# Recognition of FdhE by a minibinder

The target is the bacterial formate dehydrogenase accessory protein FdhE.

Target sequence: MYIPENDLPADLRAIEASLDRAREELPALNSLLEAFGPLLVERTRLRHEAPGWSGPAPVVDADRFCQGVFLLADAGFEDMSAHLPEAAHRLLPLLMRSFPALAQELNALNAAIETGALAPEVLAAAGFGEIITVPQVNAETLSFAAAELVRPFVERQAQDLAQKVKDLPWRQTNCPVCGGSPNMSILRRTYDESEYIQAHGGRRFLRCSSCASEWPYKRVSCPACGCEEPDELVVLRDAARPHERADACHRCHTFLLCLDTGELIDLPDPGRGGPDHAAARPPGPAAGLRASGQAPLERPPGGVRRKDSSS

Starting binder sequence: MDEKIREELKGKLKKVSKNSNKLKEEIAEILFSDDPELREIRSYFLFANTYSPSDRFFRLMKKRILEKL

Predicted complex (target, then binder):
Amino acid sequence: MYIPENDLPADLRAIEASLDRAREELPALNSLLEAFGPLLVERTRLRHEAPGWSGPAPVVDADRFCQGVFLLADAGFEDMSAHLPEAAHRLLPLLMRSFPALAQELNALNAAIETGALAPEVLAAAGFGEIITVPQVNAETLSFAAAELVRPFVERQAQDLAQKVKDLPWRQTNCPVCGGSPNMSILRRTYDESEYIQAHGGRRFLRCSSCASEWPYKRVSCPACGCEEPDELVVLRDAARPHERADACHRCHTFLLCLDTGELIDLPDPGRGGPDHAAARPPGPAAGLRASGQAPLERPPGGVRRKDSSS
Amino acid sequence: MDEKIREELKGKLKKVSKNSNKLKEEIAEILFSDDPELREIRSYFLFANTYSPSDRFFRLMKKRILEKL
């Protein structure tokens, strides 16, 4: 597991640096970046403010884990429903700005949350894939918005839980914490790697689309179909933006965006708040890895842990 | 941009859907180029793949990409 430092000022500087680079190098995107920049910032602030994992950590059964049973398979995330009204107040206006075609539906959703017509626990359940109905809100829009509202809290808890499994072997393509599918890969030049590995772009990590955890994965393998044939595995690169690449598989016709952090000469580590691909962040469609299949809403398969009512 | 490439790209974009993995890969291979105009279109295409929660929203974002061509 790659374990980033939890440093809000550094994360915000990394986001701003990536946005500034994109504005300079891709001026045609300026209106898009103006719409999404505030969303990326506020999402990061909410993640840092979110409660971490507060209860006992799940007991790690090393045999089950090494056989591919992810940490939260039986437990799910701790309940975040109490925090969702504030998350909605801060994020839904920014989602409306980022997706103007959804603004009327997102405004109706926001009104349902503010009036209490939609209970926070129901909204959380929708964020984990339960089908619910809200008047004047298309089901796909509701599913998308609910998932974006739970994401900061899911990412914060996963960051705490990653410590529990950081030293255990994991060879699966799905997330060792939440079981979610990867939406990108990241090359990182770690201090303890050989000079040969560092000279060849460093270690490959996959990043979870749901909880943003990063786990090591072998470089000459398609995460979607397991193809290891070098002739079928293609690296797509642009010399003008060498930190941005895509890893494609000609056998199953999937591709996964890749961030090469070794080519980020003057920027902070783009970790969980590392946004060069966050502004152009490849979707659930690029993570069209057949094992999970669902884009853009890669929900944690383990769901949310329900607290017993104390009242 | 070469006009032949522009027309090929338009044709593929008109056909592509959220679930068209082979066609998405073919488009990505065209767009990962050192041509500055293709680099900007690439960024729009990657954005459409990132922020399209359904086939409906993918089509809306794709329409904006086609207007750039």

All structures and binding effects described here are computed, not measured.

## Helix 2 and the loops

The first mutant, E25L/P53W, is computed to be strongly favorable and becomes the parent sequence, on which further swaps are made. In binder helix 2, Glu25 hydrogen-bonds to target His250 and His253; Leu25 instead lies against His253 and Phe255, plausibly a good nonpolar fit to these rings. Loop residue Trp53 meets target Phe144, as the proline does. The binder also shifts, and neither swap can be credited alone.

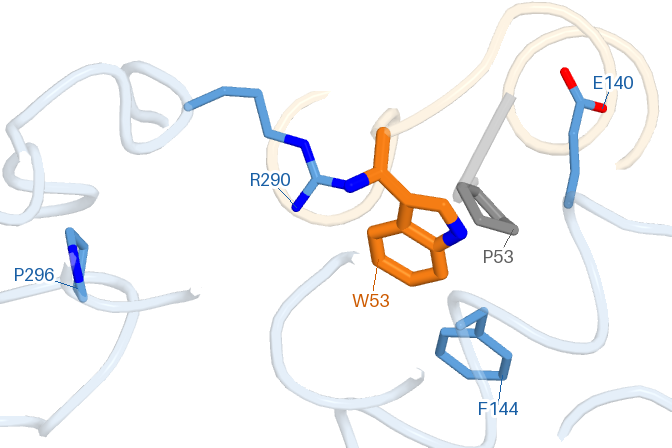
P53W with target Glu140, Phe144, Arg290 and Pro296, showing the old side chain in gray, the new in orange and the target in blue. These views use one predicted model apiece and draw its polar contacts as dashes; some don't hold up in repeat predictions, and the text doesn't count them.

S20D makes little predicted difference and is not kept. Neither serine nor aspartate at this loop position holds a steady contact with the target.

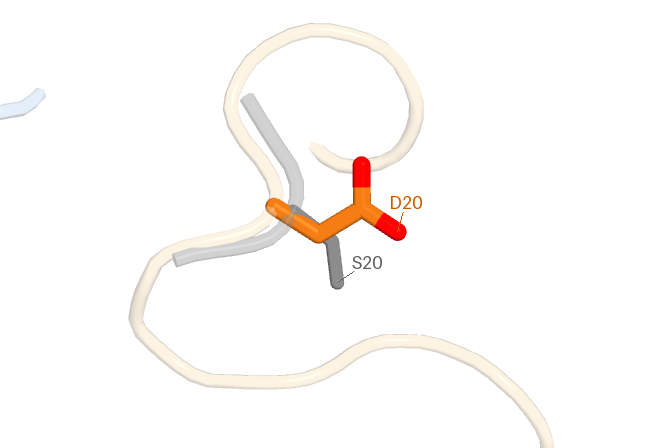
S20D, with no target residue near enough to draw.

The pair F32M/E40Q is computed to be unfavorable and is dropped. From a binder loop, Phe32 covers target Leu236, Arg237, Arg245 and Ala246, whereas methionine reaches only Leu236 and Arg237. In helix 3, Gln40 adds a hydrogen bond to the backbone of target Ala28. Losing the broad ring is the likelier cost, though the swaps are not separated.

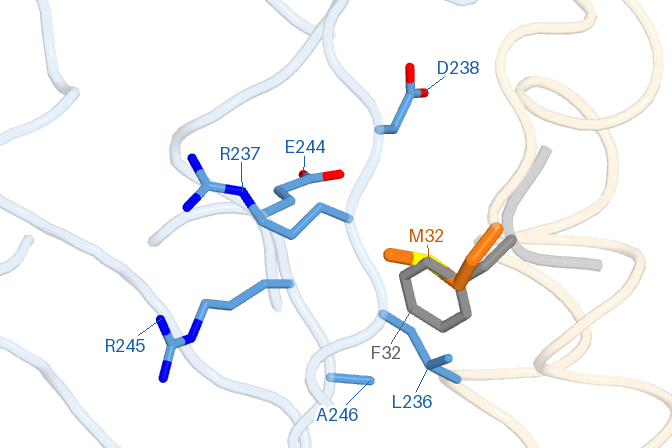
F32M with target Leu236, Arg237, Asp238, Glu244, Arg245 and Ala246.

## Polar side chains on the helices

E40A/R56L is computed to be neutral, so the parent sequence stands. Ala40 largely lets go of target Ala28. In helix 4, Leu56 exchanges the arginine's salt bridge to target Glu105 for packing against Leu102 and Thr141. The binder moves and its Trp53 leaves target Phe144, so gains and losses may cancel.

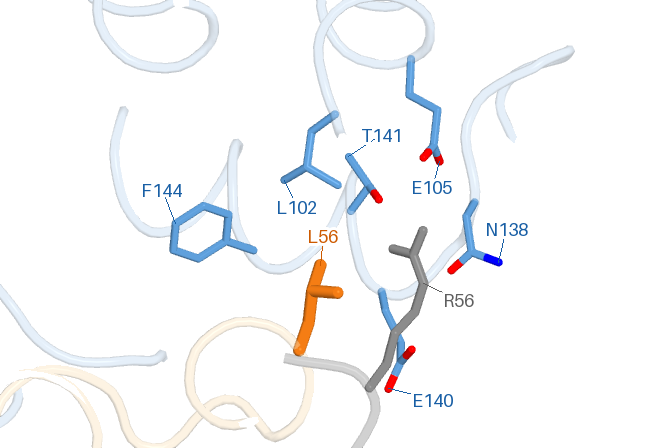
R56L among target Leu102, Glu105, Asn138, Glu140, Thr141 and Phe144.

With E40A/T50R, the prediction hardly moves, and neither swap is kept. Ala40 again only grazes the target. Thr50 in helix 3 lightly touches target Asn183, while Arg50 forms a salt bridge with target Glu298 but approaches Arg151, whose like charge may offset the attraction.

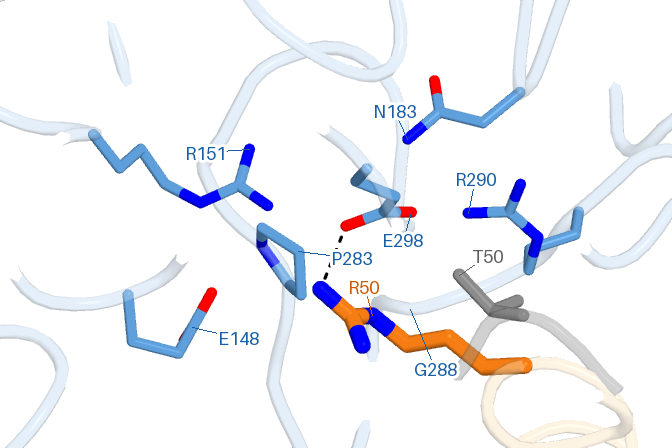
T50R with target Glu148, Arg151, Asn183, Pro283, Gly288, Arg290 and Glu298.

N21Q leaves computed binding about level and is set aside. Asn21 in helix 2 rests on target His253, which the longer glutamine only brushes, suggesting that this contact contributes little.

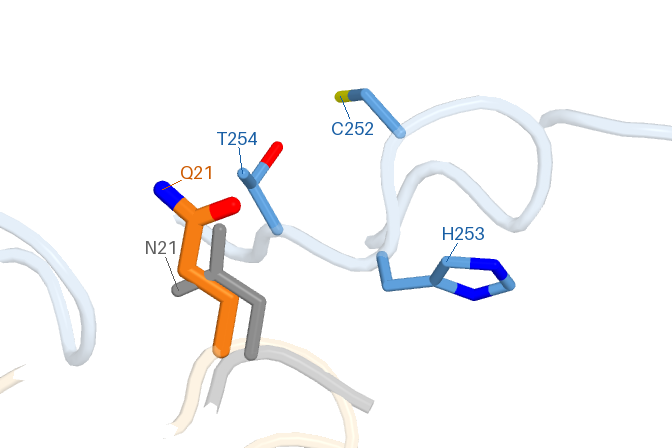
N21Q beside target Cys252, His253 and Thr254.

## Helix 3 and its flanks

The mutant F32D/Y51R is computed to be strongly unfavorable and is discarded. No reliable bound arrangement emerges, so its contacts cannot be read. Chemically, Asp32 would put a short, charged group where a ring covers target Leu236 and Ala246. Loop residue Arg51 would bring positive charge near target Arg43, although Glu148 is also close. Either swap could be responsible.

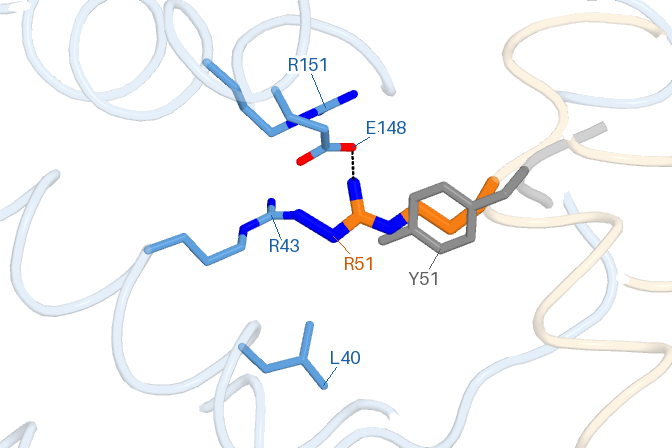
Y51R with target Leu40, Arg43, Glu148 and Arg151.

For R39P/Y51F, the computed effect is negligible, and the parent sequence stays. Pro39 in helix 3 gives up the arginine's salt bridge to target Asp238, and Phe51, like the tyrosine, makes only glancing contact. Binder Tyr44 and Lys68 gain hydrogen bonds to the target's Leu32 backbone and Ser31, respectively, which may compensate.

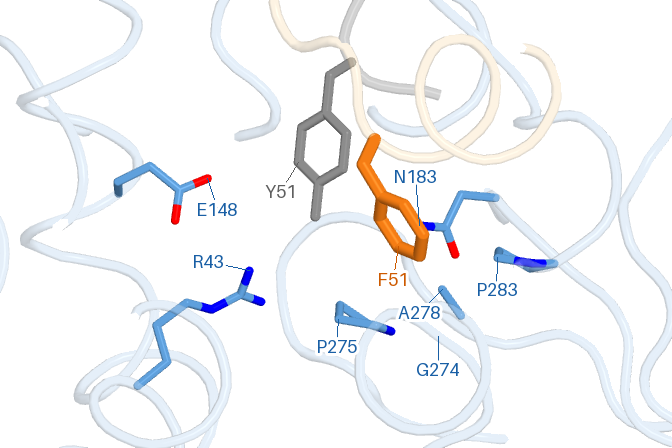
Y51F with target Arg43, Glu148, Asn183, Gly274, Pro275, Ala278 and Pro283.

A28F/F32V is computed to be unfavorable and goes no further. In helix 2, Phe28 keeps the alanine's contact with target Phe255 and extends to Leu236 and Ala246, but Val32 falls short of target Arg245 and Ala246. The binder shifts, and its Arg42 no longer lies against target Asp238. A ring at 28 apparently cannot replace the ring at 32.

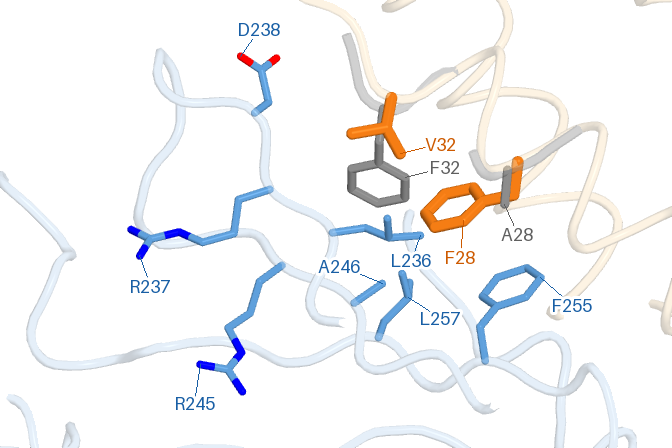
A28F/F32V with target Leu236, Arg237, Asp238, Arg245, Ala246, Phe255 and Leu257.

The single swap R39I, computed to be favorable, enters the parent sequence. Arg39 pairs with target Asp238 but also presses against the like-charged Arg241; isoleucine only skims both. Elsewhere, binder Glu40 gains a hydrogen bond to target Ser31, and binder Tyr44 to the backbone of target Leu32. Helix 3 may therefore sit better. Proline also removes the charge, without predicted benefit alongside Y51F, perhaps because it suits a helix less well.

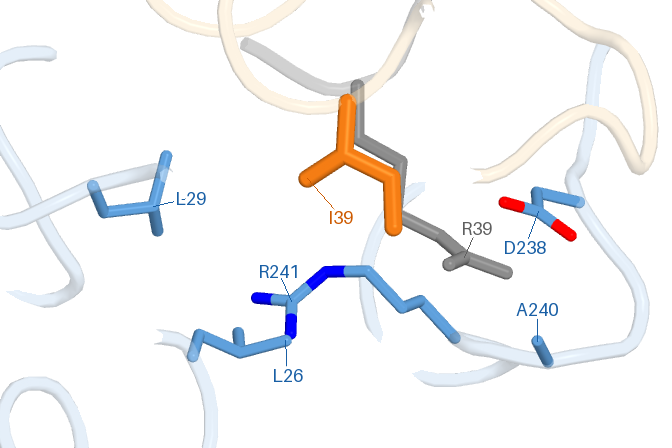
R39I near target Leu26, Leu29, Asp238, Ala240 and Arg241.

## Helix 4 and the preceding loop

R64Q is computed to be unfavorable, so arginine stays. From helix 4, Arg64 hydrogen-bonds to the backbone of target Ser98, while the shorter glutamine finds no lasting partner. Binder Met61 also loses target Phe36 and Phe99, suggesting that the arginine helps hold this helix in place.

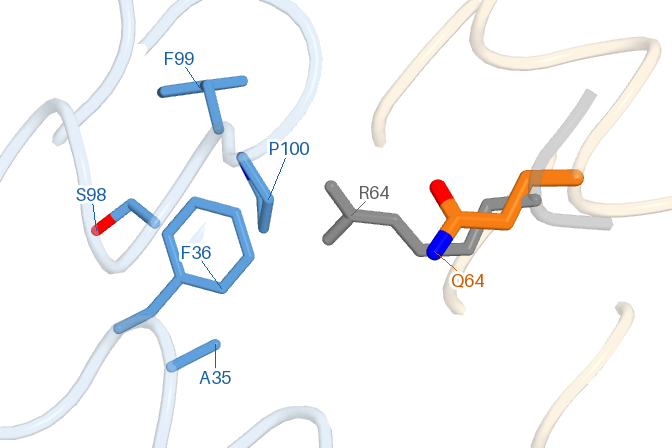
R64Q with target Ala35, Phe36, Ser98, Phe99 and Pro100.

Together, the swaps W53F/R56L are computed to be favorable, and both are carried forward. Trp53, by now resting on target Gln294, gives way to a smaller ring that settles against target Asn183, Ser209 and Glu298. Leu56 forfeits polar bonds to target Glu105 and Thr141 but stays against Leu102, Glu140 and Thr141. Binder Leu60 gains target Phe99. The earlier neutral prediction for E40A/R56L points toward Phe53 or the combination, but the backgrounds differ.

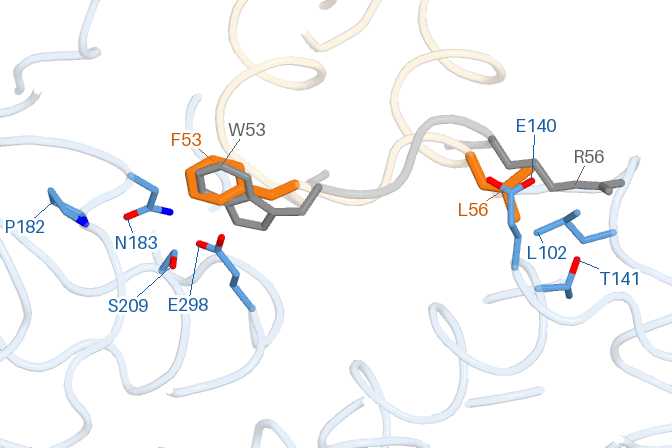
W53F/R56L with target Leu102, Glu140, Thr141, Pro182, Asn183, Ser209 and Glu298.

T50E/S52Y has an unfavorable computed effect and is dropped. Glu50 retains the threonine's backbone hydrogen bond to target Asn183 but not its packing. In the loop, Tyr52 reaches target Ser209, whereas serine makes little contact. The binder shifts, its Leu46 leaving target Leu257 and its Tyr51 losing a hydrogen bond to target Arg43. Added bulk or charge may unsettle this segment.

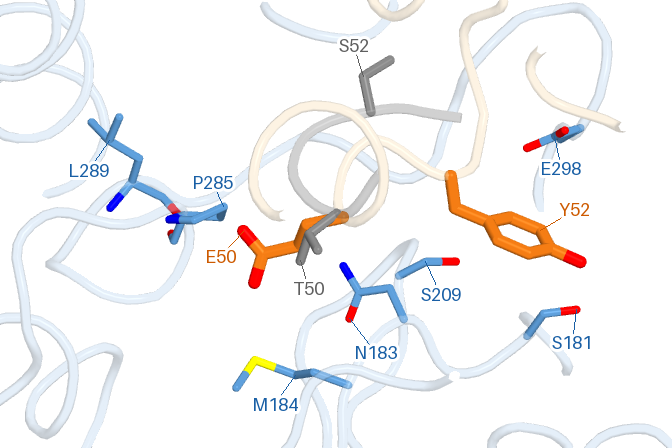
T50E/S52Y with target Ser181, Asn183, Met184, Ser209, Pro285, Leu289 and Glu298.

L60W is computed to be unfavorable, leaving the parent sequence unchanged. Leu60 in helix 4 spans target Phe99 and Leu102, but tryptophan keeps only Phe99. Binder Glu40 and Tyr44 also lose hydrogen bonds, as though the large ring disturbs the fit of helix 3 as well.

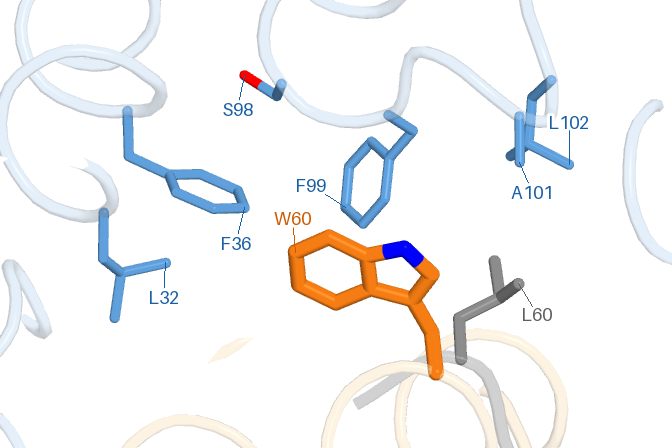
L60W among target Leu32, Phe36, Ser98, Phe99, Ala101 and Leu102.

For M61I, predicted binding is essentially unchanged, and methionine is retained. Met61 in helix 4 touches target Phe36, and isoleucine adds Phe99. Either nonpolar side chain seems adequate on this aromatic surface.

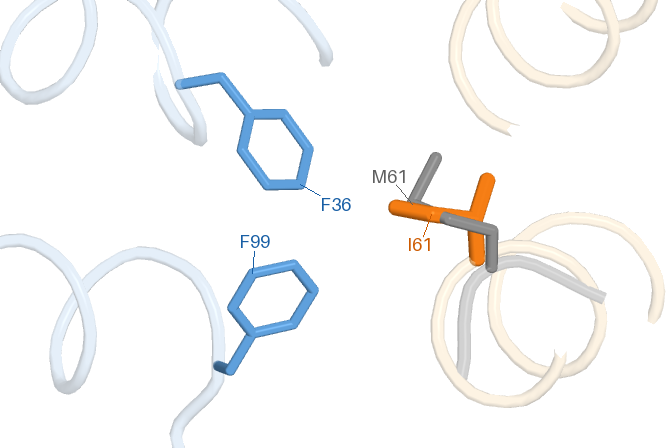
M61I beside target Phe36 and Phe99.

## The interface as a whole

The best-ranked design carries E25L/R39I/P53F/R56L and is computed to be far more favorable than the starting binder.

Final sequence: MDEKIREELKGKLKKVSKNSNKLKLEIAEILFSDDPELIEIRSYFLFANTYSFSDLFFRLMKKRILEKL

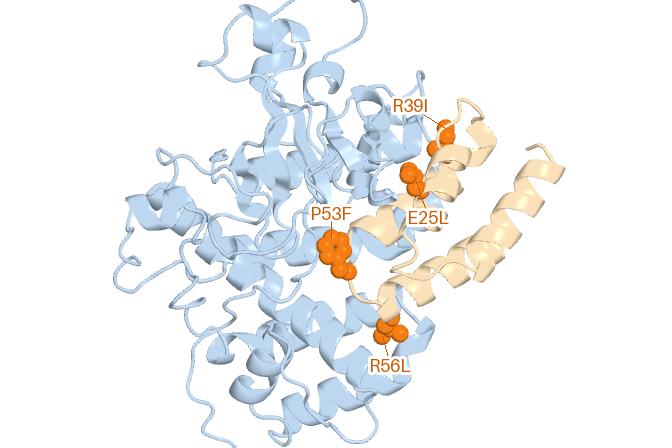
The final complex, with the target pale blue, the binder pale orange and side chains that differ from the start as orange spheres.

The predictions favor nonpolar coverage of the target's strands: binder Leu25 on target His253 and Phe255, Leu46 on target Leu257, and an aromatic ring at 32 over target Leu236 and Ala246. Against the target's helices, they favor aliphatic side chains at binder 39, 56 and 60, and accept methionine or isoleucine at 61. Binder Phe53 sits by target Asn183 and Ser209. Arg64 on the binder appears to be a polar anchor, with Tyr44 and Tyr51 adding hydrogen bonds, while the salt bridges from 39 and 56 seem dispensable.

On the binder, the predictions argue against tryptophan at 60, glutamine at 64, and Glu50 combined with Tyr52. They also disfavor every mutant lacking Phe32, although each carries a second swap.